The target is an Immunity protein 35 domain-containing protein from Oxalobacteraceae: MSPINDSSALKLAEAKVRELGAACGDEFEIFGEETQEIEQGWVFFYNSADYVRTRNPLSALAGNGPLLVLRDGRIAVLSTSVSWQEAVIQVPHAETGWVA

The starting binder is an antibody Fv, numbered sequentially along each chain: VH: EVQLVESGGGLVQPGGSLRLSCAASGFTFSSHSIHWVRKAPGKGLEWVARILPSSGYTRYADSVKGRFTISADTSKNTAYLQMNSLRAEDTAVYYCSRIDYGLRMTLAYWGQGTLVTVSS VL: DIQMTQSPSSLSASVGDRVTITCRASQDIDDDLAWYQEKPGKAPKLLIYSATSLQSGVPSRFSGSRSGTDFTLTISSLQPEDFATYYCQQTNDFLDTFGQGTKVEIK

Folding the sequences together gives this model.
């Protein structure tokens, strides 16, 4: 299968972010401007829709690890305990294109 | 300010080769994919290739796969398009472009273009 | 592959006219559509992204709309500097796909 493109990666990340928000009864949104493209794919950052829109610190989420979308379309939620650069290395199969 | 400047275009015979350059400034070159898009006379825009400079990850349109090679030199903030086995249908203005991740991955930044003419 | 069908291929209009250009996608592409303006000897310029969002610095006479898989670029009052070719582009799938273009000529 061909690798996915940037827009497809964004859509997958948005779907995951929507799922995470729904699980909490909240609306989450991707900080599009914070997105990082790396060899393995894309790292997307998200927060509550209110925080993304207003930067009100009372709306900021805790424990909202960024999402790694691999070029084959698989998604991992990255740990917040380290930098995202370190977290990407720690994801099983990130270098091989698989994540859980 | 983001700037992209293409160079290296010119007249070449069918079967010949050219290398185009895209000099980039105003952003972190290594972490942003650079794209080539071309416009042939009397036709629309056609995406050609992309590269992520930090990794060398590339993709090509089927129309150029095997003939064109995109590359990048992060020490010079410059991407290149090596065009081999050129055909008349490769005649076009070639633009380099960069996506804006905050504008839903659209090609928001473009250079002025460089003309490639493939003619006997 | 997603096919973008852009119409008309060309049109002539007078300064002050309302101009409408349409793109139809061969399948659902959500709002993943951008509009570009191209003038001879100059690079394409992004006008609209996400179907309806106006890029910074683009005059408000430009607007985009969507109805299902039909997308429309409207220039509410054509100005002399709007004489150009316009392209839609979808970014929903594996490759960026551009429409064939619409050349807007001033009568």
């Amino acid at each position: 299968m061909s690798p996915i493109n940037d827009s497809s990666a964004l859509k997958l990340a948005e779907a995951k972010v929507r799922e995470l928000g729904a699980a909490c009864g909240d609306e989450f949104e991707i900080f599009g401007e914070e997105t990082q493209e790396i060899e393995q794919g894309w790292v997307f950052f998200y927060n509550s829709a209110d925080y993304v829109r207003t930067r009100n610190p009372l709306s900021a989420l805790a424990g909202n690890g960024p999402l790694l979308v691999l070029r084959d379309g698989r998604i991992a939620v990255l740990s917040t305990s380290v930098s995202w650069q370190e977290a990407v290395i720690q994801v099983p199969h990130a270098e091989t294109g698989w994540v859980a | 300010e983001v700037q992209l400047v293409e160079s290296g275009g010119g007249l070449v015979q069918p079967g010949g080769s050219l290398r185009l350059s895209c000099a980039a400034s105003g952003f972190t070159f290594s972490s942003h994919s650079i794209h080539w898009v071309r416009k042939a006379p009397g036709k629309g825009l056609e995406w050609v290739a992309r590269i992520l400079p930090s990794s060398g990850y590339t993709r090509y349109a089927d129309s150029v796969k095997g003939r064109f090679t995109i590359s990048a030199d992060t020490s010079k903030n410059t991407a290149y398009l090596q065009m081999n086995s050129l055909r008349a249908e490769d005649t076009a203005v070639y633009y380099c472009s960069r996506i804006d991740y905050g504008l839903r991955m659209t090609l928001a930044y473009w250079g002025q273009g460089t003309l490639v003419t493939v003619s006997s | 592959d997603i096919q973008m069908t852009q119409s008309p291929s060309s049109l002539s209009a007078s300064v002050g006219d309302r101009v409408t250009i349409t793109c139809r996608a061969s399948q659902d592409i959500d709002d993943d559509l951008a509009w570009y303006q191209e003038k001879p000897g100059k690079a394409p310029k992004l006008l609209i992204y996400s179907a309806t969002s106006l890029q910074s610095g683009v005059p408000s006479r430009f607007s985009g709309s969507r109805s299902g898989t039909d997308f429309t670029l409207t220039i509410s009052s054509l100005q002399p500097e709007d004489f150009a070719t316009y392209y839609c582009q979808q970014t929903n799938d594996f490759l960026d796909t551009f429409g064939q273009g619409t050349k807007v000529e001033i009568k």

The site combines the target's N-terminal loop and helix (P3 to E14) with a loop running from T35 to E39, plus nearby F44 and R71. Heavy-chain residues meet the acidic D6, E14 and E37, while light-chain aspartates face the target's K11. All structures and binding outcomes here are computed, not measured.

## Heavy R104S and light D93L

Heavy R104 rests on the target's L10 and forms a salt bridge with E14, though it lies near the like-charged K11. Light D93 has a backbone hydrogen bond with the target's N5. With R104S and D93L, the binder is predicted to engage far less tightly than the baseline, here the starting design. No reliable pose emerges, and either mutation could be responsible.

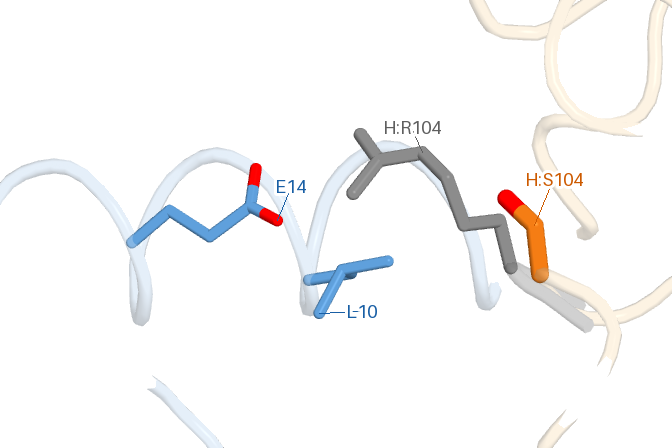
Heavy R104S, overlaid on the earlier pose near L10 and E14, with the old side chain gray, the new one orange and target residues blue. In every panel, a dashed line is a polar contact in that particular model; only those that persist from model to model count as bonds in the text.

## Light F94I

Light F94, in CDR-L3, sits against the target's P3. The F94I variant performs on par with the baseline in the prediction and is set aside. Isoleucine leans on N5 instead, suggesting that the ring is dispensable if another hydrophobic group takes its place.

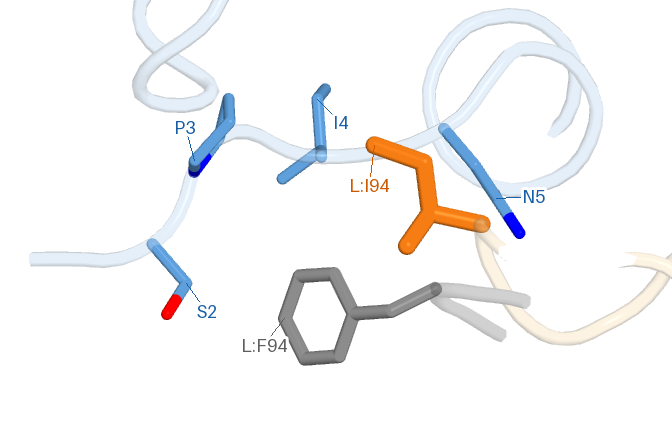
Light F94I beside target S2, P3, I4 and N5.

## Heavy S31N

Heavy S31, in CDR-H1, only grazes the target's E37. With S31N, predicted binding is essentially unchanged, so serine stays. Asparagine hydrogen-bonds to Q36, and its backbone pairs with that of E37. Packing against the target's P3, E37 and R71 is lost elsewhere, which may cancel the gain.

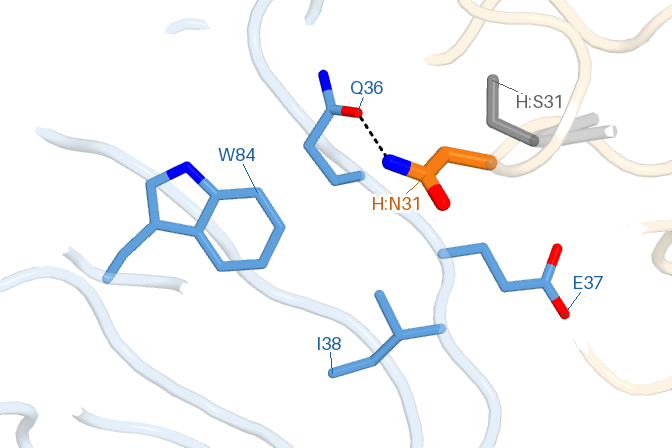
Heavy S31N with target Q36, E37, I38 and W84.

## Heavy Y101L

Heavy Y101, in CDR-H3, lies against the target's T35 and E37 and hydrogen-bonds to the latter. Y101L sharply weakens predicted affinity, and the complex has no dependable pose. Leucine is shorter and entirely nonpolar, perhaps a poor match for this polar loop.

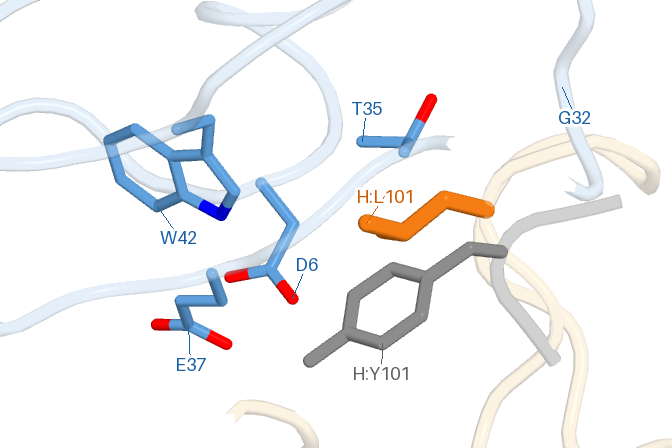
Heavy Y101L among target D6, G32, T35, E37 and W42.

## Heavy H32Y, heavy S55T and light D93L

Heavy H32 has no lasting target contact, heavy S55 touches the target's E39, and light D93 has its backbone bond to N5. Together, H32Y, S55T and D93L are predicted to be strongly destabilizing for binding, again leaving the pose uncertain. D93L is shared with the first variant, which makes it a suspect, but it is never tested alone.

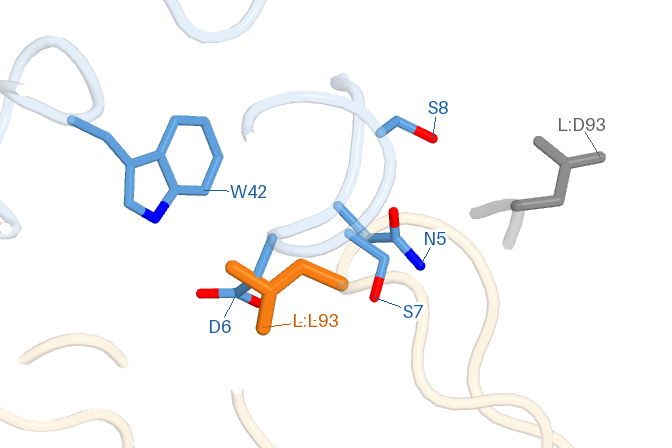
Light D93L, overlaid on the earlier pose, with target N5, D6, S7, S8 and W42.

## Heavy S54A, light T91S and light D96E

Heavy S54 makes no steady contact. Light T91 brushes the target's N5 and S7, and light D96 brushes N5. The binder bearing S54A, T91S and D96E is predicted to engage more tightly and becomes the baseline.

Light S91 now makes backbone hydrogen bonds with N5 and S7, perhaps because losing a methyl group lets the loop settle closer. Heavy A54 stays out of contact, and light E96 approaches the like-charged D6. The new bonds are a plausible explanation, but no single mutation can take the credit.

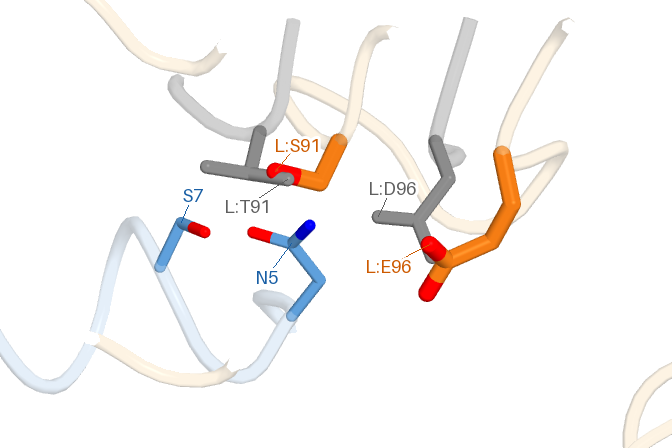
Light T91S and D96E near target N5 and S7.

## Light D30L

Light D30, in CDR-L1, packs against the target's K11 and forms a salt bridge with it. The D30L variant performs far worse than the baseline in the prediction. Leucine holds no steady contact, and heavy R104 ends up near K11. Removing a negative charge from beside that lysine is the likely cost.

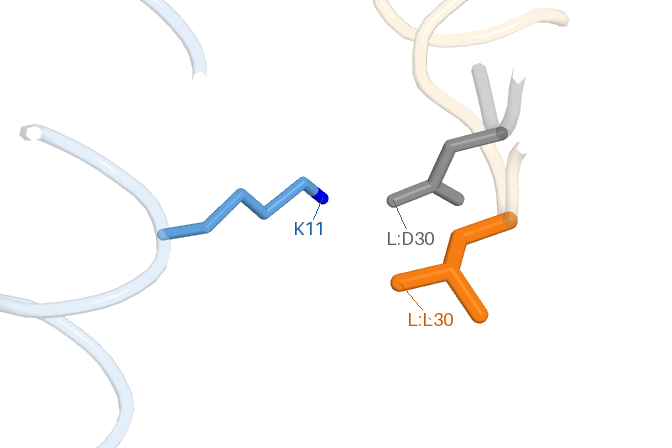
Light D30L and target K11.

## Heavy S31G

Heavy S31 lightly touches the target's Q36 and E37. With S31G, predicted binding holds about level, and the baseline stands. Glycine still grazes E37, while light F94 trades the target's P3 for W98. With asparagine also tolerated, the side chain at heavy 31 seems to matter little.

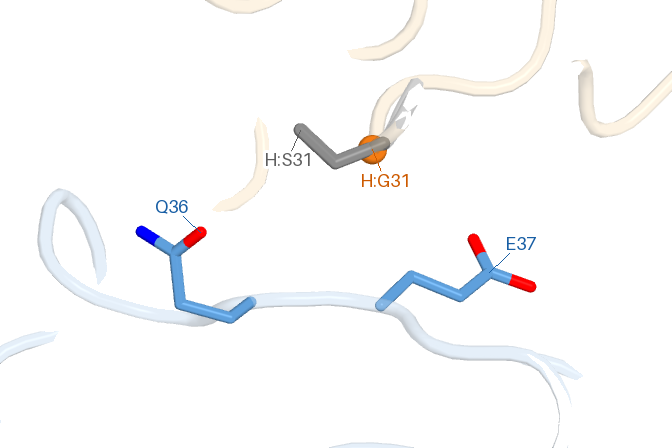
Heavy S31G beside target Q36 and E37.

## Heavy Y57F and light F94I

Heavy Y57, in CDR-H2, rests on the target's R71, and light F94 now covers P3, I4 and N5. Combining Y57F with F94I improves predicted affinity, and both are carried forward.

Heavy F57 packs against P3 and W98 as well as R71, while light I94 keeps P3 and N5. Elsewhere, heavy R50 bonds to N5, heavy M105 reaches S7, and light D31 forms a salt bridge with K11. Dropping the hydroxyl may suit the nonpolar surface around P3. F94I was neutral alone, but on an earlier baseline, so the gain belongs to the pair.

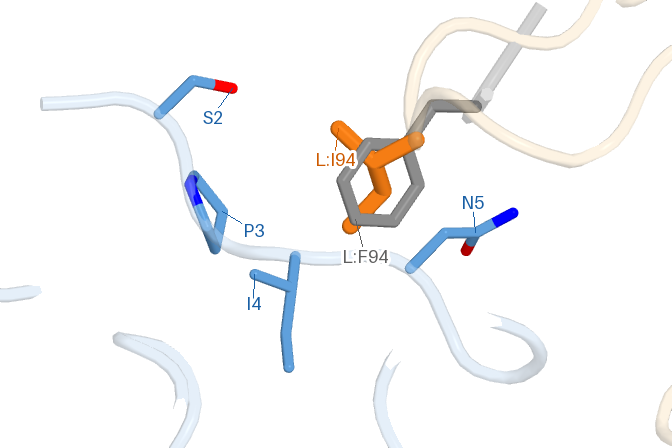
Light F94I with target S2, P3, I4 and N5.

## Heavy R104H

Heavy R104, in CDR-H3, spans the target's L10 and E14. R104H is predicted to destabilize binding and is dropped. Histidine keeps the L10 packing but loses the salt bridge. Being shorter and mostly uncharged, it probably cannot stand in for arginine opposite E14.

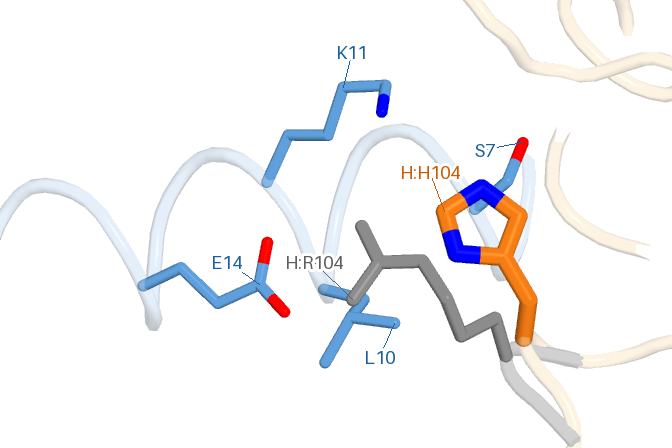
Heavy R104H facing target S7, L10, K11 and E14.

## Heavy G102S

Heavy G102, in CDR-H3, skims the target's G32 and E33. The binder bearing G102S is predicted to engage more tightly and becomes the new baseline.

Serine makes the same faint contacts, so these don't explain the gain. Elsewhere, heavy S31 picks up hydrogen bonds to Q36 and the E37 backbone, while heavy Y101 loses its bond to E37 and light D32 its packing on S7. Replacing a flexible glycine may steady the loop.

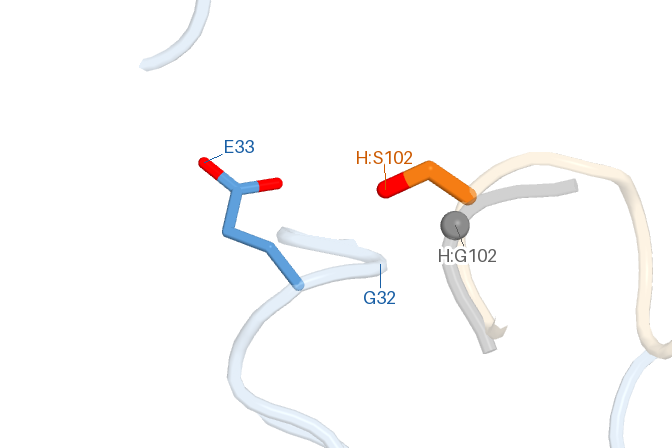
Heavy G102S near target G32 and E33.

## Heavy R59S

Heavy R59, in CDR-H2, lies against the target's P3. The R59S variant is predicted to perform far worse than the baseline. Serine merely brushes the target's A100. Heavy F57 also loses P3, heavy R50 loses N5, and heavy I99 loses D6. Arginine's long side chain probably helps hold the target's N-terminal segment in place.

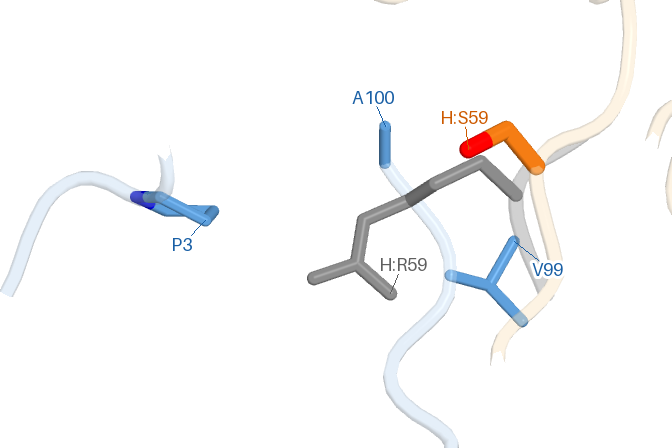
Heavy R59S with target P3, V99 and A100.

## Heavy Y101S

In the current baseline, heavy Y101 packs against the target's T35. With Y101S, predicted binding deteriorates steeply. Serine hardly reaches G32 and T35, and light D30 loses its packing on K11. A hydroxyl on a short side chain is apparently not enough.

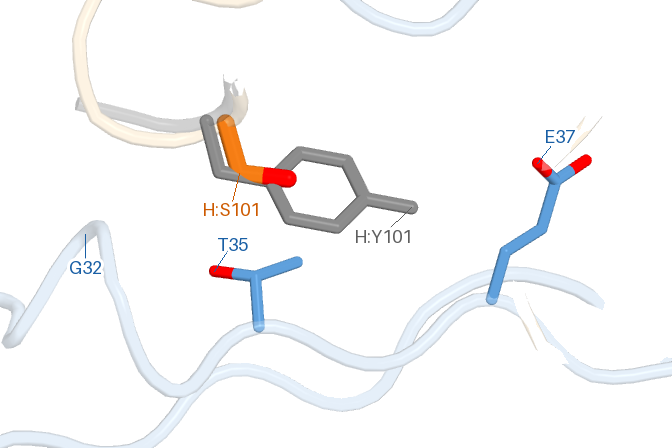
Heavy Y101S near target G32, T35 and E37.

## Heavy F57P

Heavy F57 contacts the target's P3 and R71. F57P weakens predicted affinity and is not kept. Proline touches W98 instead, light I94 loses P3, and both heavy R50 and light E96 lose hydrogen bonds to N5. The missing aromatic ring and proline's constraint on the backbone could each contribute.

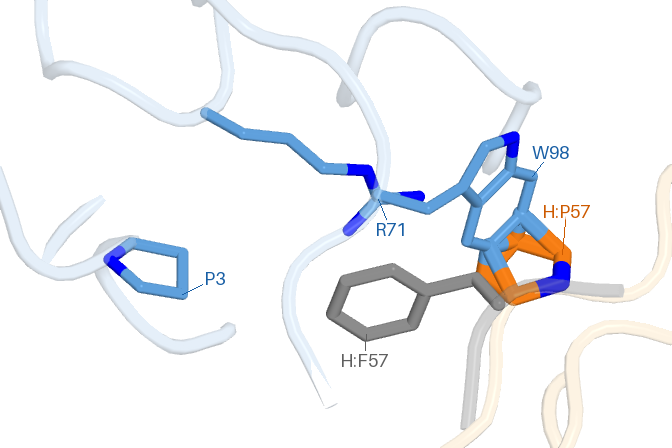
Heavy F57P with target P3, R71 and W98.

## Light I94N

Light I94 sits on the target's P3 and N5. I94N is predicted to be strongly destabilizing for binding. Asparagine makes only glancing contact from P3 to D6, and heavy F57 comes away from P3 and R71. Since phenylalanine and isoleucine both serve here, hydrophobic bulk seems to be what counts.

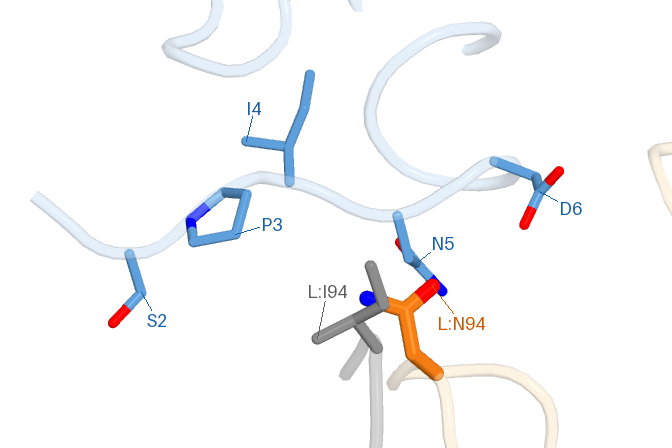
Light I94N along target S2, P3, I4, N5 and D6.

## Heavy Y101R and L103A

Heavy Y101 rests on the target's T35, while heavy L103 has no stable contact. The binder bearing Y101R and L103A is predicted to engage about as tightly as the baseline, which stays.

Arginine packs on T35 and hydrogen-bonds to its backbone, heavy A103 remains out of contact, and heavy S31 loses its bonds to Q36 and E37. Arginine may substitute because it shares tyrosine's reach and polar tip, though L103A could be affecting the result.

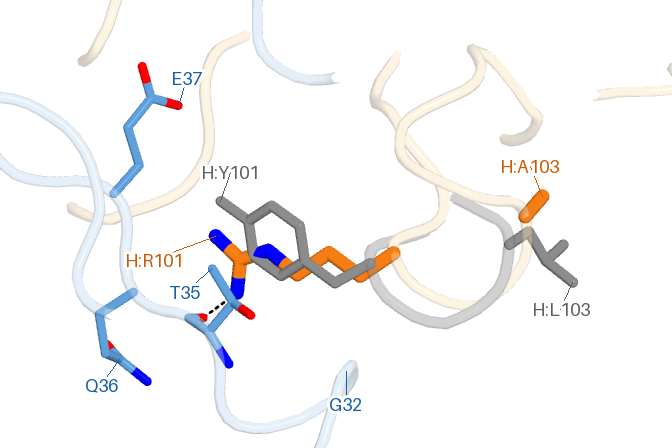
Heavy Y101R and L103A with target G32, T35, Q36 and E37.

## Heavy Y101I

Y101I puts a branched hydrophobe in place of the heavy-chain tyrosine that touches the target's T35. In the prediction, this variant performs far worse than the baseline. Isoleucine does pack on G32 and T35, but heavy F57 and R59 shift from P3 to W98. Touching T35 seems insufficient: like leucine, isoleucine lacks both the length and the polar end.

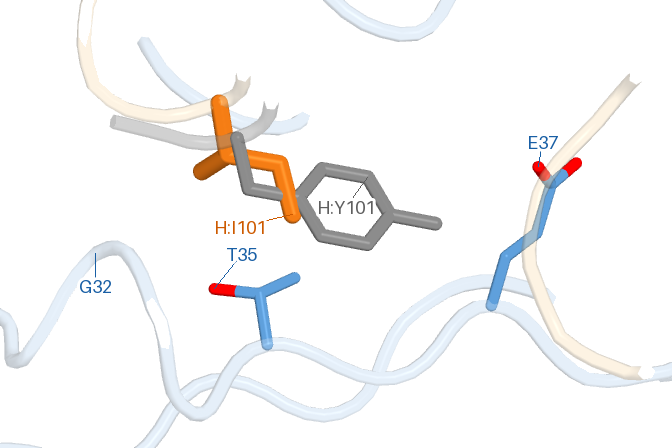
Heavy Y101I beside target G32, T35 and E37.

## Heavy L52Y, heavy S55Y and light D30E

Heavy L52 lies against the target's E37 and I38, heavy S55 against E39, and light D30 pairs with K11. With L52Y, S55Y and D30E, predicted binding deteriorates severely and no convincing pose is found. The tyrosines may crowd the target's loop, or glutamate may misplace the charge. The effects cannot be separated.

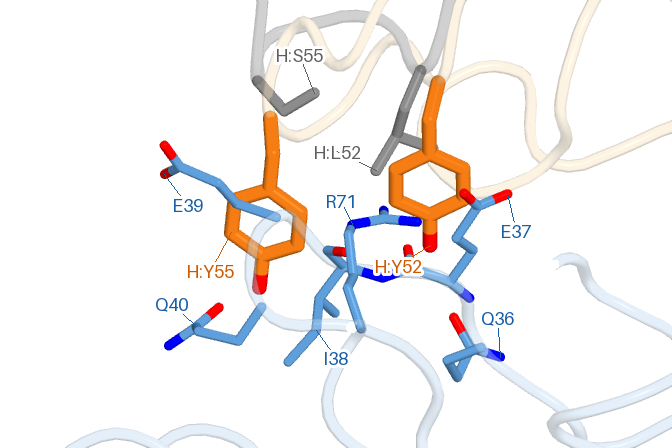
Heavy L52Y and S55Y, overlaid on the earlier pose, with target Q36, E37, I38, E39, Q40 and R71.

## What the target wants

The best design carries heavy S54A, Y57F and G102S with light T91S, F94I and D96E. It is predicted to bind far better than the start, with a confidently modelled interface: VH: EVQLVESGGGLVQPGGSLRLSCAASGFTFSSHSIHWVRKAPGKGLEWVARILPASGFTRYADSVKGRFTISADTSKNTAYLQMNSLRAEDTAVYYCSRIDYSLRMTLAYWGQGTLVTVSS VL: DIQMTQSPSSLSASVGDRVTITCRASQDIDDDLAWYQEKPGKAPKLLIYSATSLQSGVPSRFSGSRSGTDFTLTISSLQPEDFATYYCQQSNDILETFGQGTKVEIK

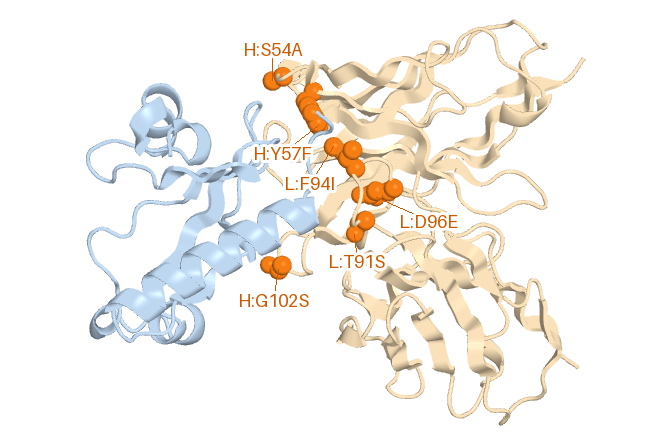
The final complex, with the target pale blue, the binder pale orange and the changed side chains as orange spheres.

The predictions favor matched charges: light D30, D31 and D32 around the target's K11, heavy R104 opposite E14, and heavy R50 between D6 and E37. Of these, single mutations support light D30 and heavy R104, while the rest are inferred from the structure.

Around the target's P3, they favor an aromatic ring at heavy 57, the long arginine at heavy 59 and a sizeable hydrophobe at light 94. Light S91 and D93 supply backbone hydrogen bonds at N5, and heavy M105 covers L10 and F44. Facing T35, heavy 101 appears to need a long side chain with a polar tip, tyrosine or possibly arginine. Serine is preferred to glycine at heavy 102, and heavy 31 is forgiving.

The predictions argue against removing the charges that meet K11 and E14, putting serine or an aliphatic residue at heavy 101, and stripping away the packing around P3, where one mutation tends to loosen neighboring contacts too.